Fv mutants against a bacterial hemolysin-type calcium-binding region

The target is a hemolysin-type calcium-binding region from bacteria: MQHVLTNVDAEYFGSANGTEFQLDNVSYFTNQHAGLHGGAGIDTLKLTGAGQTLDVSKLLNVGGHDKITSIEVIDITGVGNNTLKLSMRDVLELGHENVFRNDGHTQLMVNGNAGDRVELSGMSGLAIGKGQWTNQGLISLNGQAYMVYENAALHVELLVQSSISTQLV

Starting Fv (heavy chain H: and light chain L:, each numbered sequentially; target residues have no prefix): VH: QVQLVESGGGVVQPGRSLRLSCAASGFTISSYNMHWVRQAPGKGLEWVAVIRKKDGKTYSVDSVKGRFTISRDNSKNTLFLQMNSLRAEDTAVYYCAKLLGGTRGEGDGFVWGQGTTVTVSS VL: QSVLTQPPSVSAAPGQKVTISCSGSSSDGGDYGVSWYQQLPGTAPKLLIYDNNKRASGIPDRFSGSKSGTSTTLGITGLQTGDEADYYCGTEDLANRRWVFGGGTKLTVL

Co-folded model of the target and the binder:
Amino acid sequence: MQHVLTNVDAEYFGSANGTEFQLDNVSYFTNQHAGLHGGAGIDTLKLTGAGQTLDVSKLLNVGGHDKITSIEVIDITGVGNNTLKLSMRDVLELGHENVFRNDGHTQLMVNGNAGDRVELSGMSGLAIGKGQWTNQGLISLNGQAYMVYENAALHVELLVQSSISTQLV
Amino acid sequence: QVQLVESGGGVVQPGRSLRLSCAASGFTISSYNMHWVRQAPGKGLEWVAVIRKKDGKTYSVDSVKGRFTISRDNSKNTLFLQMNSLRAEDTAVYYCAKLLGGTRGEGDGFVWGQGTTVTVSS
Amino acid sequence: QSVLTQPPSVSAAPGQKVTISCSGSSSDGGDYGVSWYQQLPGTAPKLLIYDNNKRASGIPDRFSGSKSGTSTTLGITGLQTGDEADYYCGTEDLANRRWVFGGGTKLTVL
Repeated sequence: MQHVLTNVDAEYFGSANGTEFQLDNVSYFTNQHAGLHGGAGIDTLKLTGAGQTLDVSKLLNVGGHDKITSIEVIDITGVGNNTLKLSMRDVLELGHENVFRNDGHTQLMVNGNAGDRVELSGMSGLAIGKGQWTNQGLISLNGQAYMVYENAALHVELLVQSSISTQLV
Repeated sequence: QVQLVESGGGVVQPGRSLRLSCAASGFTISSYNMHWVRQAPGKGLEWVAVIRKKDGKTYSVDSVKGRFTISRDNSKNTLFLQMNSLRAEDTAVYYCAKLLGGTRGEGDGFVWGQGTTVTVSS
Repeated sequence: QSVLTQPPSVSAAPGQKVTISCSGSSSDGGDYGVSWYQQLPGTAPKLLIYDNNKRASGIPDRFSGSKSGTSTTLGITGLQTGDEADYYCGTEDLANRRWVFGGGTKLTVL
């Protein structure tokens, strides 16, 4: 199921089966009542516009409310080179356990094309060496290669399609 | 104005059950991680349980696992703690607590109710 | 690692400054932001500081928080007799999906 979003100050809700929210401009999230809520199933937020930068940290806990919930896949394969900014806290808050791998970790998946970029930050406020991502190498999921970024102590991993350039910041 | 009002405490014998309620106003409970925290007489604060906003999953301290169940009724904006097989060591004031909405990358703090007293004695 | 350590008591005279420390049992020092609570005798805890150094609404600026490494400190200046209370630090233990509190510090204003 697909929702093609317009820049309207409104919330969108997915079905019980997987939903894809198609967003051509991240400025949608600047609307006061913007919200994308996937519900049950594996749900996708897809950036379809050109040269978009999505900073997930600006979408969670905004005045006590999340502008995205129950989104398991972020897809930046849209036109041009797109950038996704994520922290370890963002993955812990947005992701769900065992969605893609049965390893006990909270998981989020990122799909993208060559030229797309992920800026991946750790967890602040921890002792030296405790809030870091560790690159665990490539795995194959549904015929696609994903780089696994993990923090084992926090039971969290990010699955990044291998075409994407990931910068640990 | 955020308000949390606990009820359902009382004096019960060991092995009995109680159900605590927390009526919330000024916010929607399903939009926040909701918690129970208890304090035994003369002791410090002990976290008991949470229900997560994102998926309704629950976690509890090991000493109450299998005996206590946190739940919510979103239509009544009410949080619950079902306490079964009560023991003397469960005697405490039980507080309903809401996380204050925080910024990303940082922890958050609790806003507390007034508490309800549970006494387990023969 | 799931233990927050506070001194059991501190004391100072009215008008003076006091600090209360909160430290983890390991290099984690509490996983993330530390919050501070005041509990006056016979009352519920009240949030003073969240995210290490942010004051809750209505809390005067003589209450402050700071974090250095694995240690977090509550500072209280201009002590008043009404500040006599138990003070608790708390933090989220994300690895175990729970919260932990320090053992509490009794502040006496002499």

All structures and outcomes here are computational predictions, not measurements.

When L:Gly30Phe is modeled, the complex is stabilized. The glycine in CDR-L1 has no lasting contact, whereas the phenylalanine brushes target Gly125 and Leu126. Nearby L:Tyr32 moves from Arg89 and Met123 to Gly125, and H:Lys57 loses its salt bridge to Glu97. A nonpolar ring plausibly suits the surface around Leu126, though the contact is light. This mutant becomes the incumbent.

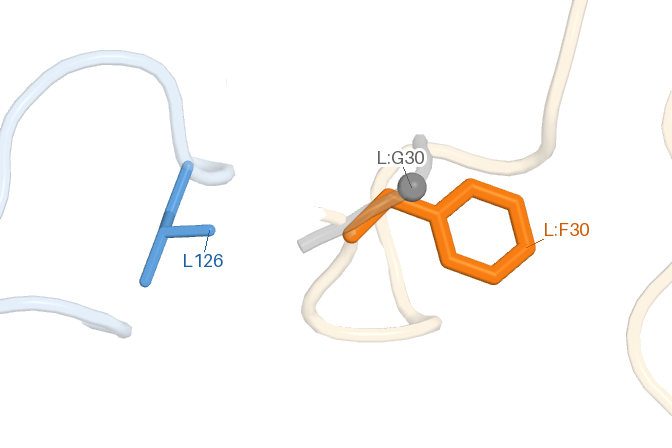
L:Gly30Phe beside target Leu126, with the old side chain in gray, the new one in orange and the target in blue. Here and below, any dashes link polar atoms that lie close in one sampled model; the description keeps to bonds found in a majority of the models.

The binder is changed by L:Asp28Arg, and the predicted result is impaired binding. Neither side chain at this CDR-L1 position holds a target contact. L:Tyr32 comes off Gly125 while H:Lys57 regains Glu97, so the charge reversal may act indirectly through the loop. The incumbent stays.

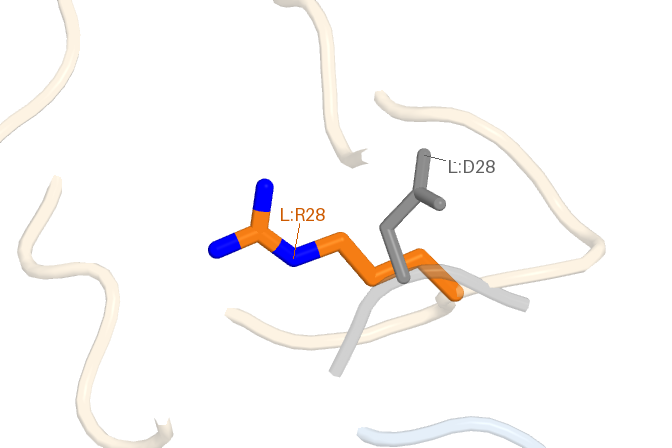
L:Asp28Arg, with no target residue near enough to draw.

Where H:Thr103Gln is made, predicted affinity is preserved. The threonine in CDR-H3 shares a backbone hydrogen bond with target Asn61; with glutamine the pose shifts and the position has no settled partner. That bond appears dispensable here, but the mutation gains nothing and is not kept.

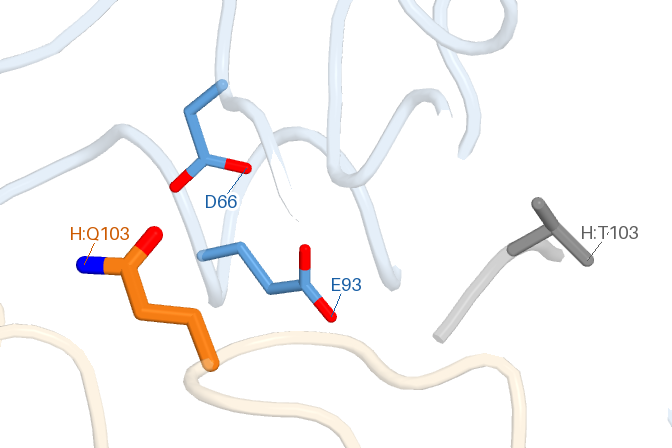
H:Thr103Gln with target Asp66 and Glu93, the old binder overlaid on the new pose.

If H:Lys57Arg is introduced, binding is expected to weaken. In the incumbent this CDR-H2 lysine only grazes target Glu97, while arginine forms a salt bridge with it. L:Tyr32 also trades Gly125 for Arg89. The new charge pair looks favorable, so the contacts do not readily explain the loss. Lysine is retained.

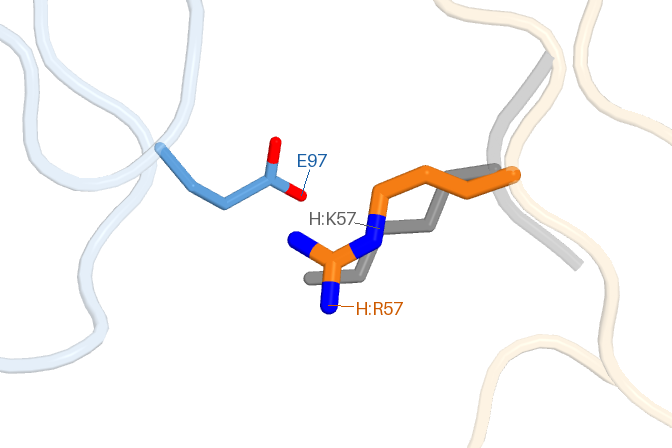
H:Lys57Arg beside target Glu97.

Once H:Arg104Gly is in place, the Fv is predicted to bind as before. This CDR-H3 arginine lies against target Ser57 and Arg89 and pairs with Asp90. Glycine gives all of that up, while H:Lys57 recovers its bridge to Glu97. Arginine's attraction to Asp90 may be offset by repulsion from Arg89, making it cheap to remove. The incumbent is unchanged.

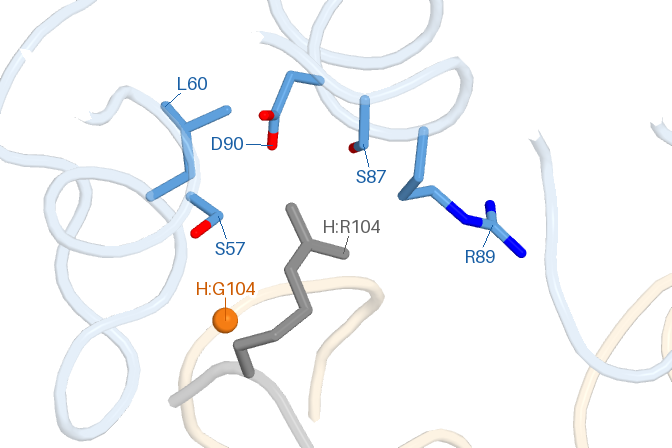
H:Arg104Gly among target Ser57, Leu60, Ser87, Arg89 and Asp90.

When H:Arg104Gly + H:Gly105Ser + H:Gly107Ser is modeled, the complex is stabilized. The arginine's contacts give way to a backbone hydrogen bond between H:Gly104 and target Asn61. Where the two old glycines had no regular partners, H:Ser105 lightly meets Ser57, Ser87, Arg89 and Asp90, and H:Ser107 just reaches Arg89. Small, uncharged polar groups may suit this patch of mixed charge. Since H:Arg104Gly alone is neutral, the gain seems to need one or both serines. All three mutations enter the incumbent.

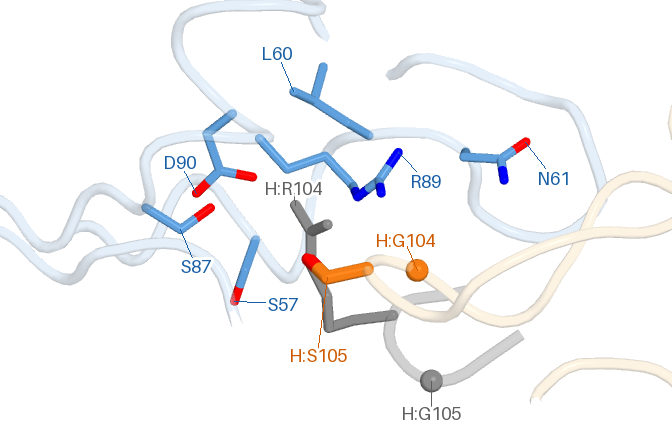
H:Arg104Gly and H:Gly105Ser with target Ser57, Asn61, Ser87, Arg89 and Asp90.

Changing the binder by H:Asn33Asp impairs computed binding. This CDR-H1 position makes no sustained target contact in either form, yet H:Arg52 loses its salt bridge to Glu97 and L:Tyr32 leaves Leu126. One possibility is that the added carboxylate competes with Glu97 for H:Arg52. The mutation is dropped.

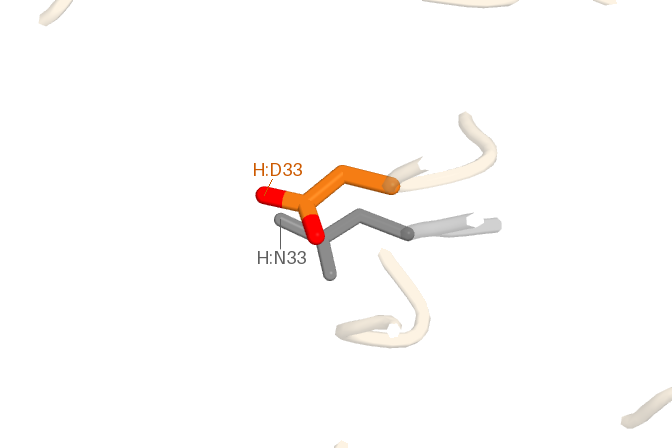
H:Asn33Asp, with no target residue within drawing range.

Where H:Asp55Gly + H:Thr103Ile + H:Gly104Arg is made, predicted affinity falls steeply. In the incumbent, H:Asp55 of CDR-H2 sits near the like-charged Glu97, H:Thr103 skims Asn61, and H:Gly104 bonds to the Asn61 backbone. The mutant cannot be placed reliably on the target, so there are no new contacts to interpret and no single mutation to blame. The incumbent stands.

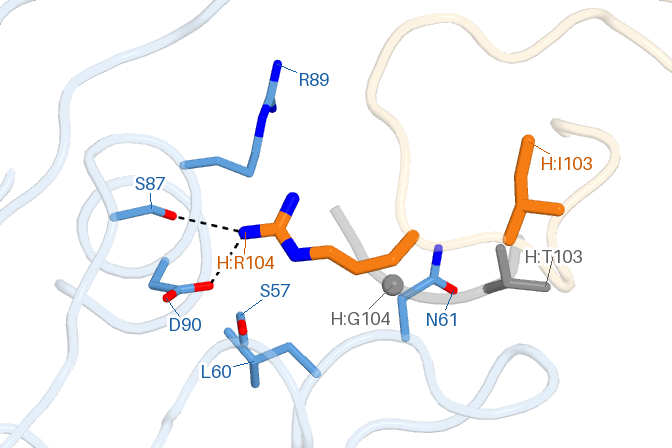
H:Thr103Ile and H:Gly104Arg with target Ser57, Leu60, Asn61, Arg89 and Asp90.

If H:Lys53Tyr + L:Phe30Tyr + L:Ala95Met is introduced, binding is predicted to weaken. In CDR-H2, the salt bridge from H:Lys53 to target Asp66 becomes a hydrogen bond. L:Tyr30 keeps a faint contact with Ala127 but not Leu126. In CDR-L3, alanine's light touch on Ala153, Leu154 and His155 becomes methionine packing against Met123, Lys130, Ala153 and Leu154. Meanwhile H:Arg52 loses Glu97, and H:Lys54 releases the backbone of Leu92 and Gly95. The added packing seems not to repay the lost polar contacts, and none of the three is kept.

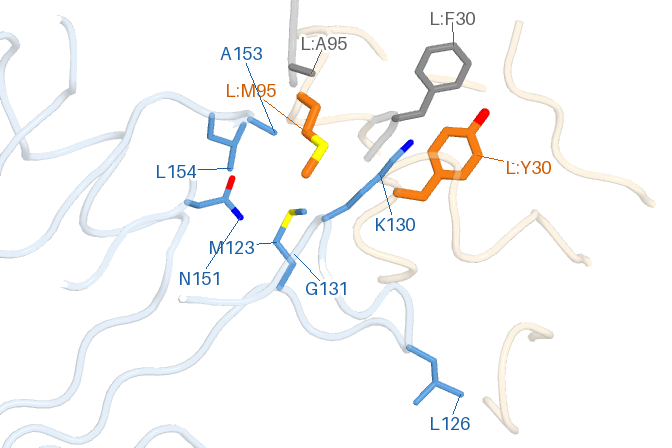
L:Phe30Tyr and L:Ala95Met with target Met123, Leu126, Lys130, Ala153 and Leu154.

Once H:Gly104Arg + H:Ser105Asp + L:Phe30Asp is in place, the modeled Fv binds more loosely, in a shifted pose. H:Arg104 exchanges the Asn61 bond for salt bridges to target Asp55 and Asp90 and contacts with Ser57 and Ser87. H:Asp105 leaves the serine's patch and bonds through its backbone to Ser124, and L:Asp30 only skirts Ala127 and Lys130. Losing the ring beside Leu126 may contribute, but the effects cannot be separated. The incumbent stays.

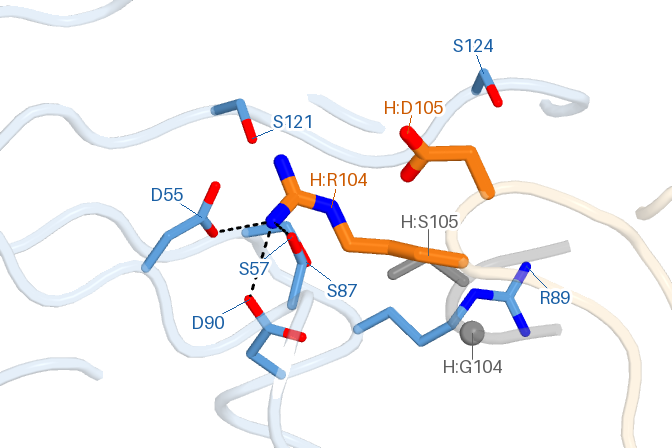
H:Gly104Arg and H:Ser105Asp with target Asp55, Ser57, Ser87, Asp90 and Ser124.

When L:Asp31Tyr is modeled, the complex is stabilized. This CDR-L1 aspartate forms a salt bridge with target Arg89, whereas tyrosine merely brushes Gly125 and Leu126. Its neighbors gain more: L:Phe30 now rests against Lys130 and Leu154, and the backbone of L:Ser27 hydrogen-bonds to Lys130. The benefit probably comes from reseating the loop, which would outweigh the lost charge pair. The mutation joins the incumbent.

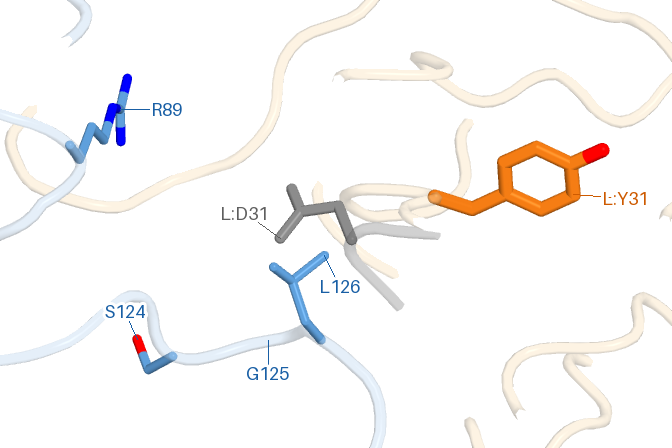
L:Asp31Tyr with target Arg89, Ser124, Gly125 and Leu126.

The binder is changed by H:Gly104Ile, and predicted binding suffers. Isoleucine presses against target Ser57, Leu60, Arg89 and Glu93, but the backbone bond to Asn61 is gone. A branched nonpolar side chain may restrict the loop and cover charged groups without pairing with them. Glycine remains.

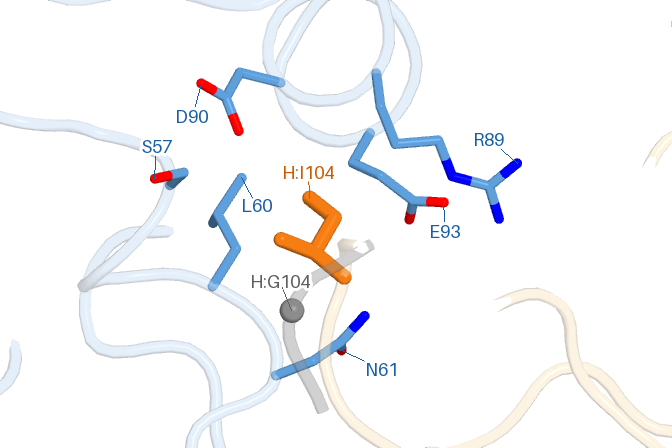
H:Gly104Ile among target Ser57, Leu60, Asn61, Arg89 and Glu93.

Where H:Arg52Gln + L:Tyr31Glu + L:Tyr32Ala is made, computed affinity slips. Glutamine drops the CDR-H2 arginine's salt bridge to target Glu97, and the bridge from H:Lys57 goes too. L:Glu31 engages more than tyrosine does, lying against Met123, Lys130, Gly131 and Leu154 and bonding to the Gly125 backbone. L:Ala32, however, hardly reaches Arg89 and Met123, where the ring used to rest. The losses plausibly outweigh the new contacts, though no mutation is isolated. The incumbent holds.

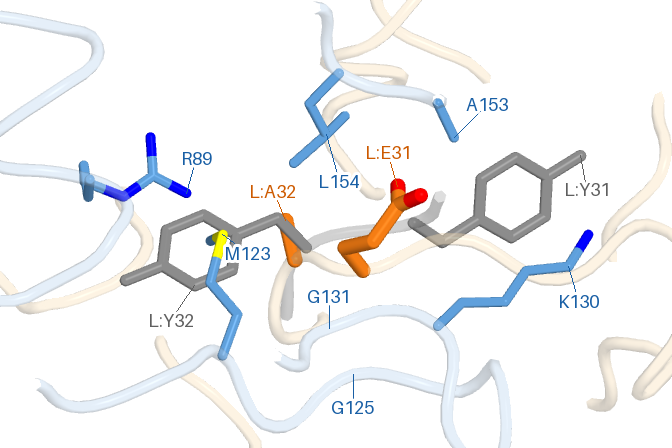
L:Tyr31Glu and L:Tyr32Ala with target Arg89, Met123, Gly125, Lys130 and Leu154, the old binder overlaid on the new pose.

If L:Tyr32Arg is introduced, binding is expected to weaken greatly. The tyrosine lies against target Arg89 and Met123. Arginine hydrogen-bonds to the Ser124 backbone instead and brings a positive charge close to Arg89, while L:Ser27 loses its bond to Lys130. Repulsion combined with lost aromatic packing is the likely cause. Tyrosine stays.

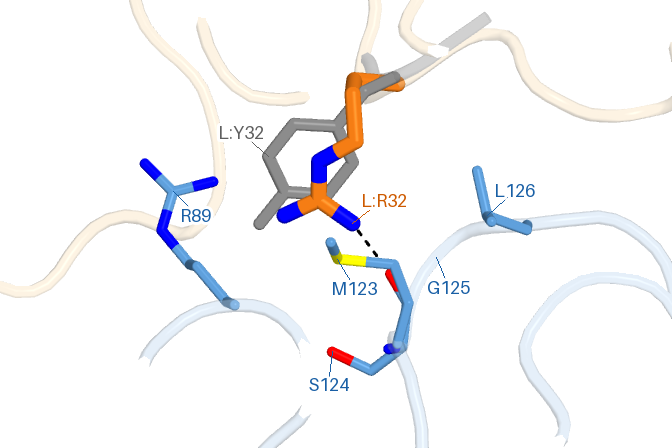
L:Tyr32Arg with target Arg89, Met123 and Ser124.

Once L:Ala95Leu is in place, the Fv is predicted to bind far more loosely. Leucine packs against target Ala153, but the hydrogen bond from the alanine's backbone to His155 disappears. CDR-H2 also loses contacts: H:Arg52 with Glu97, H:Lys54 with Glu93, and H:Asp55 with His96. Extra bulk here may pry the neighboring interface apart, which would also fit the earlier mutant containing L:Met95. Alanine is retained.

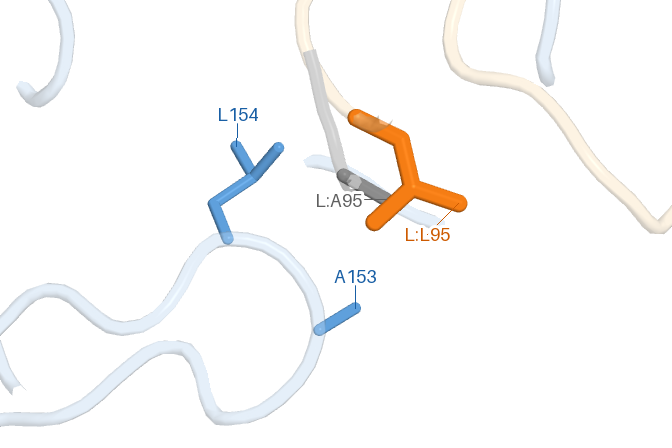
L:Ala95Leu beside target Ala153 and Leu154.

When H:Gly104Arg is modeled alone, the complex is about as stable as before. Arginine replaces the backbone bond to target Asn61 with packing against Leu60, Asn61 and Arg89 and salt bridges to Asp90 and Glu93. Unlike isoleucine it can pair with the acids, but the nearby positive charge of Arg89 may again cancel the benefit. The incumbent keeps glycine.

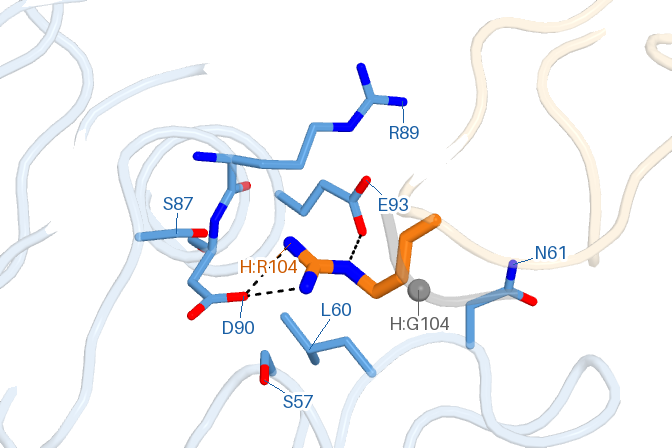
H:Gly104Arg among target Leu60, Asn61, Arg89, Asp90 and Glu93.

The best design overall carries H:Arg104Gly + H:Gly105Ser + H:Gly107Ser + L:Gly30Phe + L:Asp31Tyr. It is predicted to bind far better than the starting Fv, and its interface is modeled with confidence.

Final sequence: VH: QVQLVESGGGVVQPGRSLRLSCAASGFTISSYNMHWVRQAPGKGLEWVAVIRKKDGKTYSVDSVKGRFTISRDNSKNTLFLQMNSLRAEDTAVYYCAKLLGGTGSESDGFVWGQGTTVTVSS VL: QSVLTQPPSVSAAPGQKVTISCSGSSSDGFYYGVSWYQQLPGTAPKLLIYDNNKRASGIPDRFSGSKSGTSTTLGITGLQTGDEADYYCGTEDLANRRWVFGGGTKLTVL

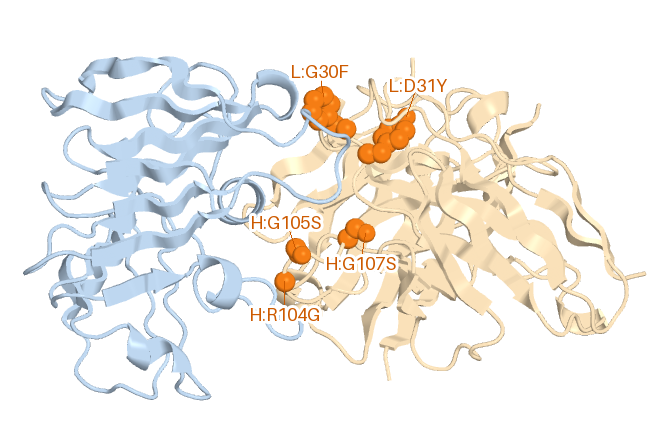
The final complex, with the target in pale blue, the binder in pale orange and the side chains that differ from the start as orange spheres.

The predictions favor a binder that meets this target's acidic residues with positive side chains. H:Arg52, H:Lys57 and L:Arg97 pair with Glu97, supported by a hydrogen bond from H:Tyr59. H:Lys53 pairs with Asp66, and H:Lys54 bonds to the backbone of Leu92, Glu93 and Gly95. Around target Met123, Leu126, Lys130 and Leu154, the preference is for aromatic and nonpolar residues: L:Phe30, L:Tyr31, L:Tyr32 and L:Leu94. Small residues are favored at L:Ala95, whose backbone meets His155, and in CDR-H3, where H:Gly104, H:Ser105 and H:Ser107 work as a set, although arginine is tolerated in place of that glycine.

The predictions argue against a positive charge at L:32 beside target Arg89, bulk at L:95 and a branched nonpolar residue at H:104. They also disfavor arginine at H:57 and the charge changes at L:28 and H:33, even though those two positions lie outside the direct contacts. A new contact at the mutated residue is a poor guide by itself, because several mutants gain one while losing contacts elsewhere and are predicted to bind worse.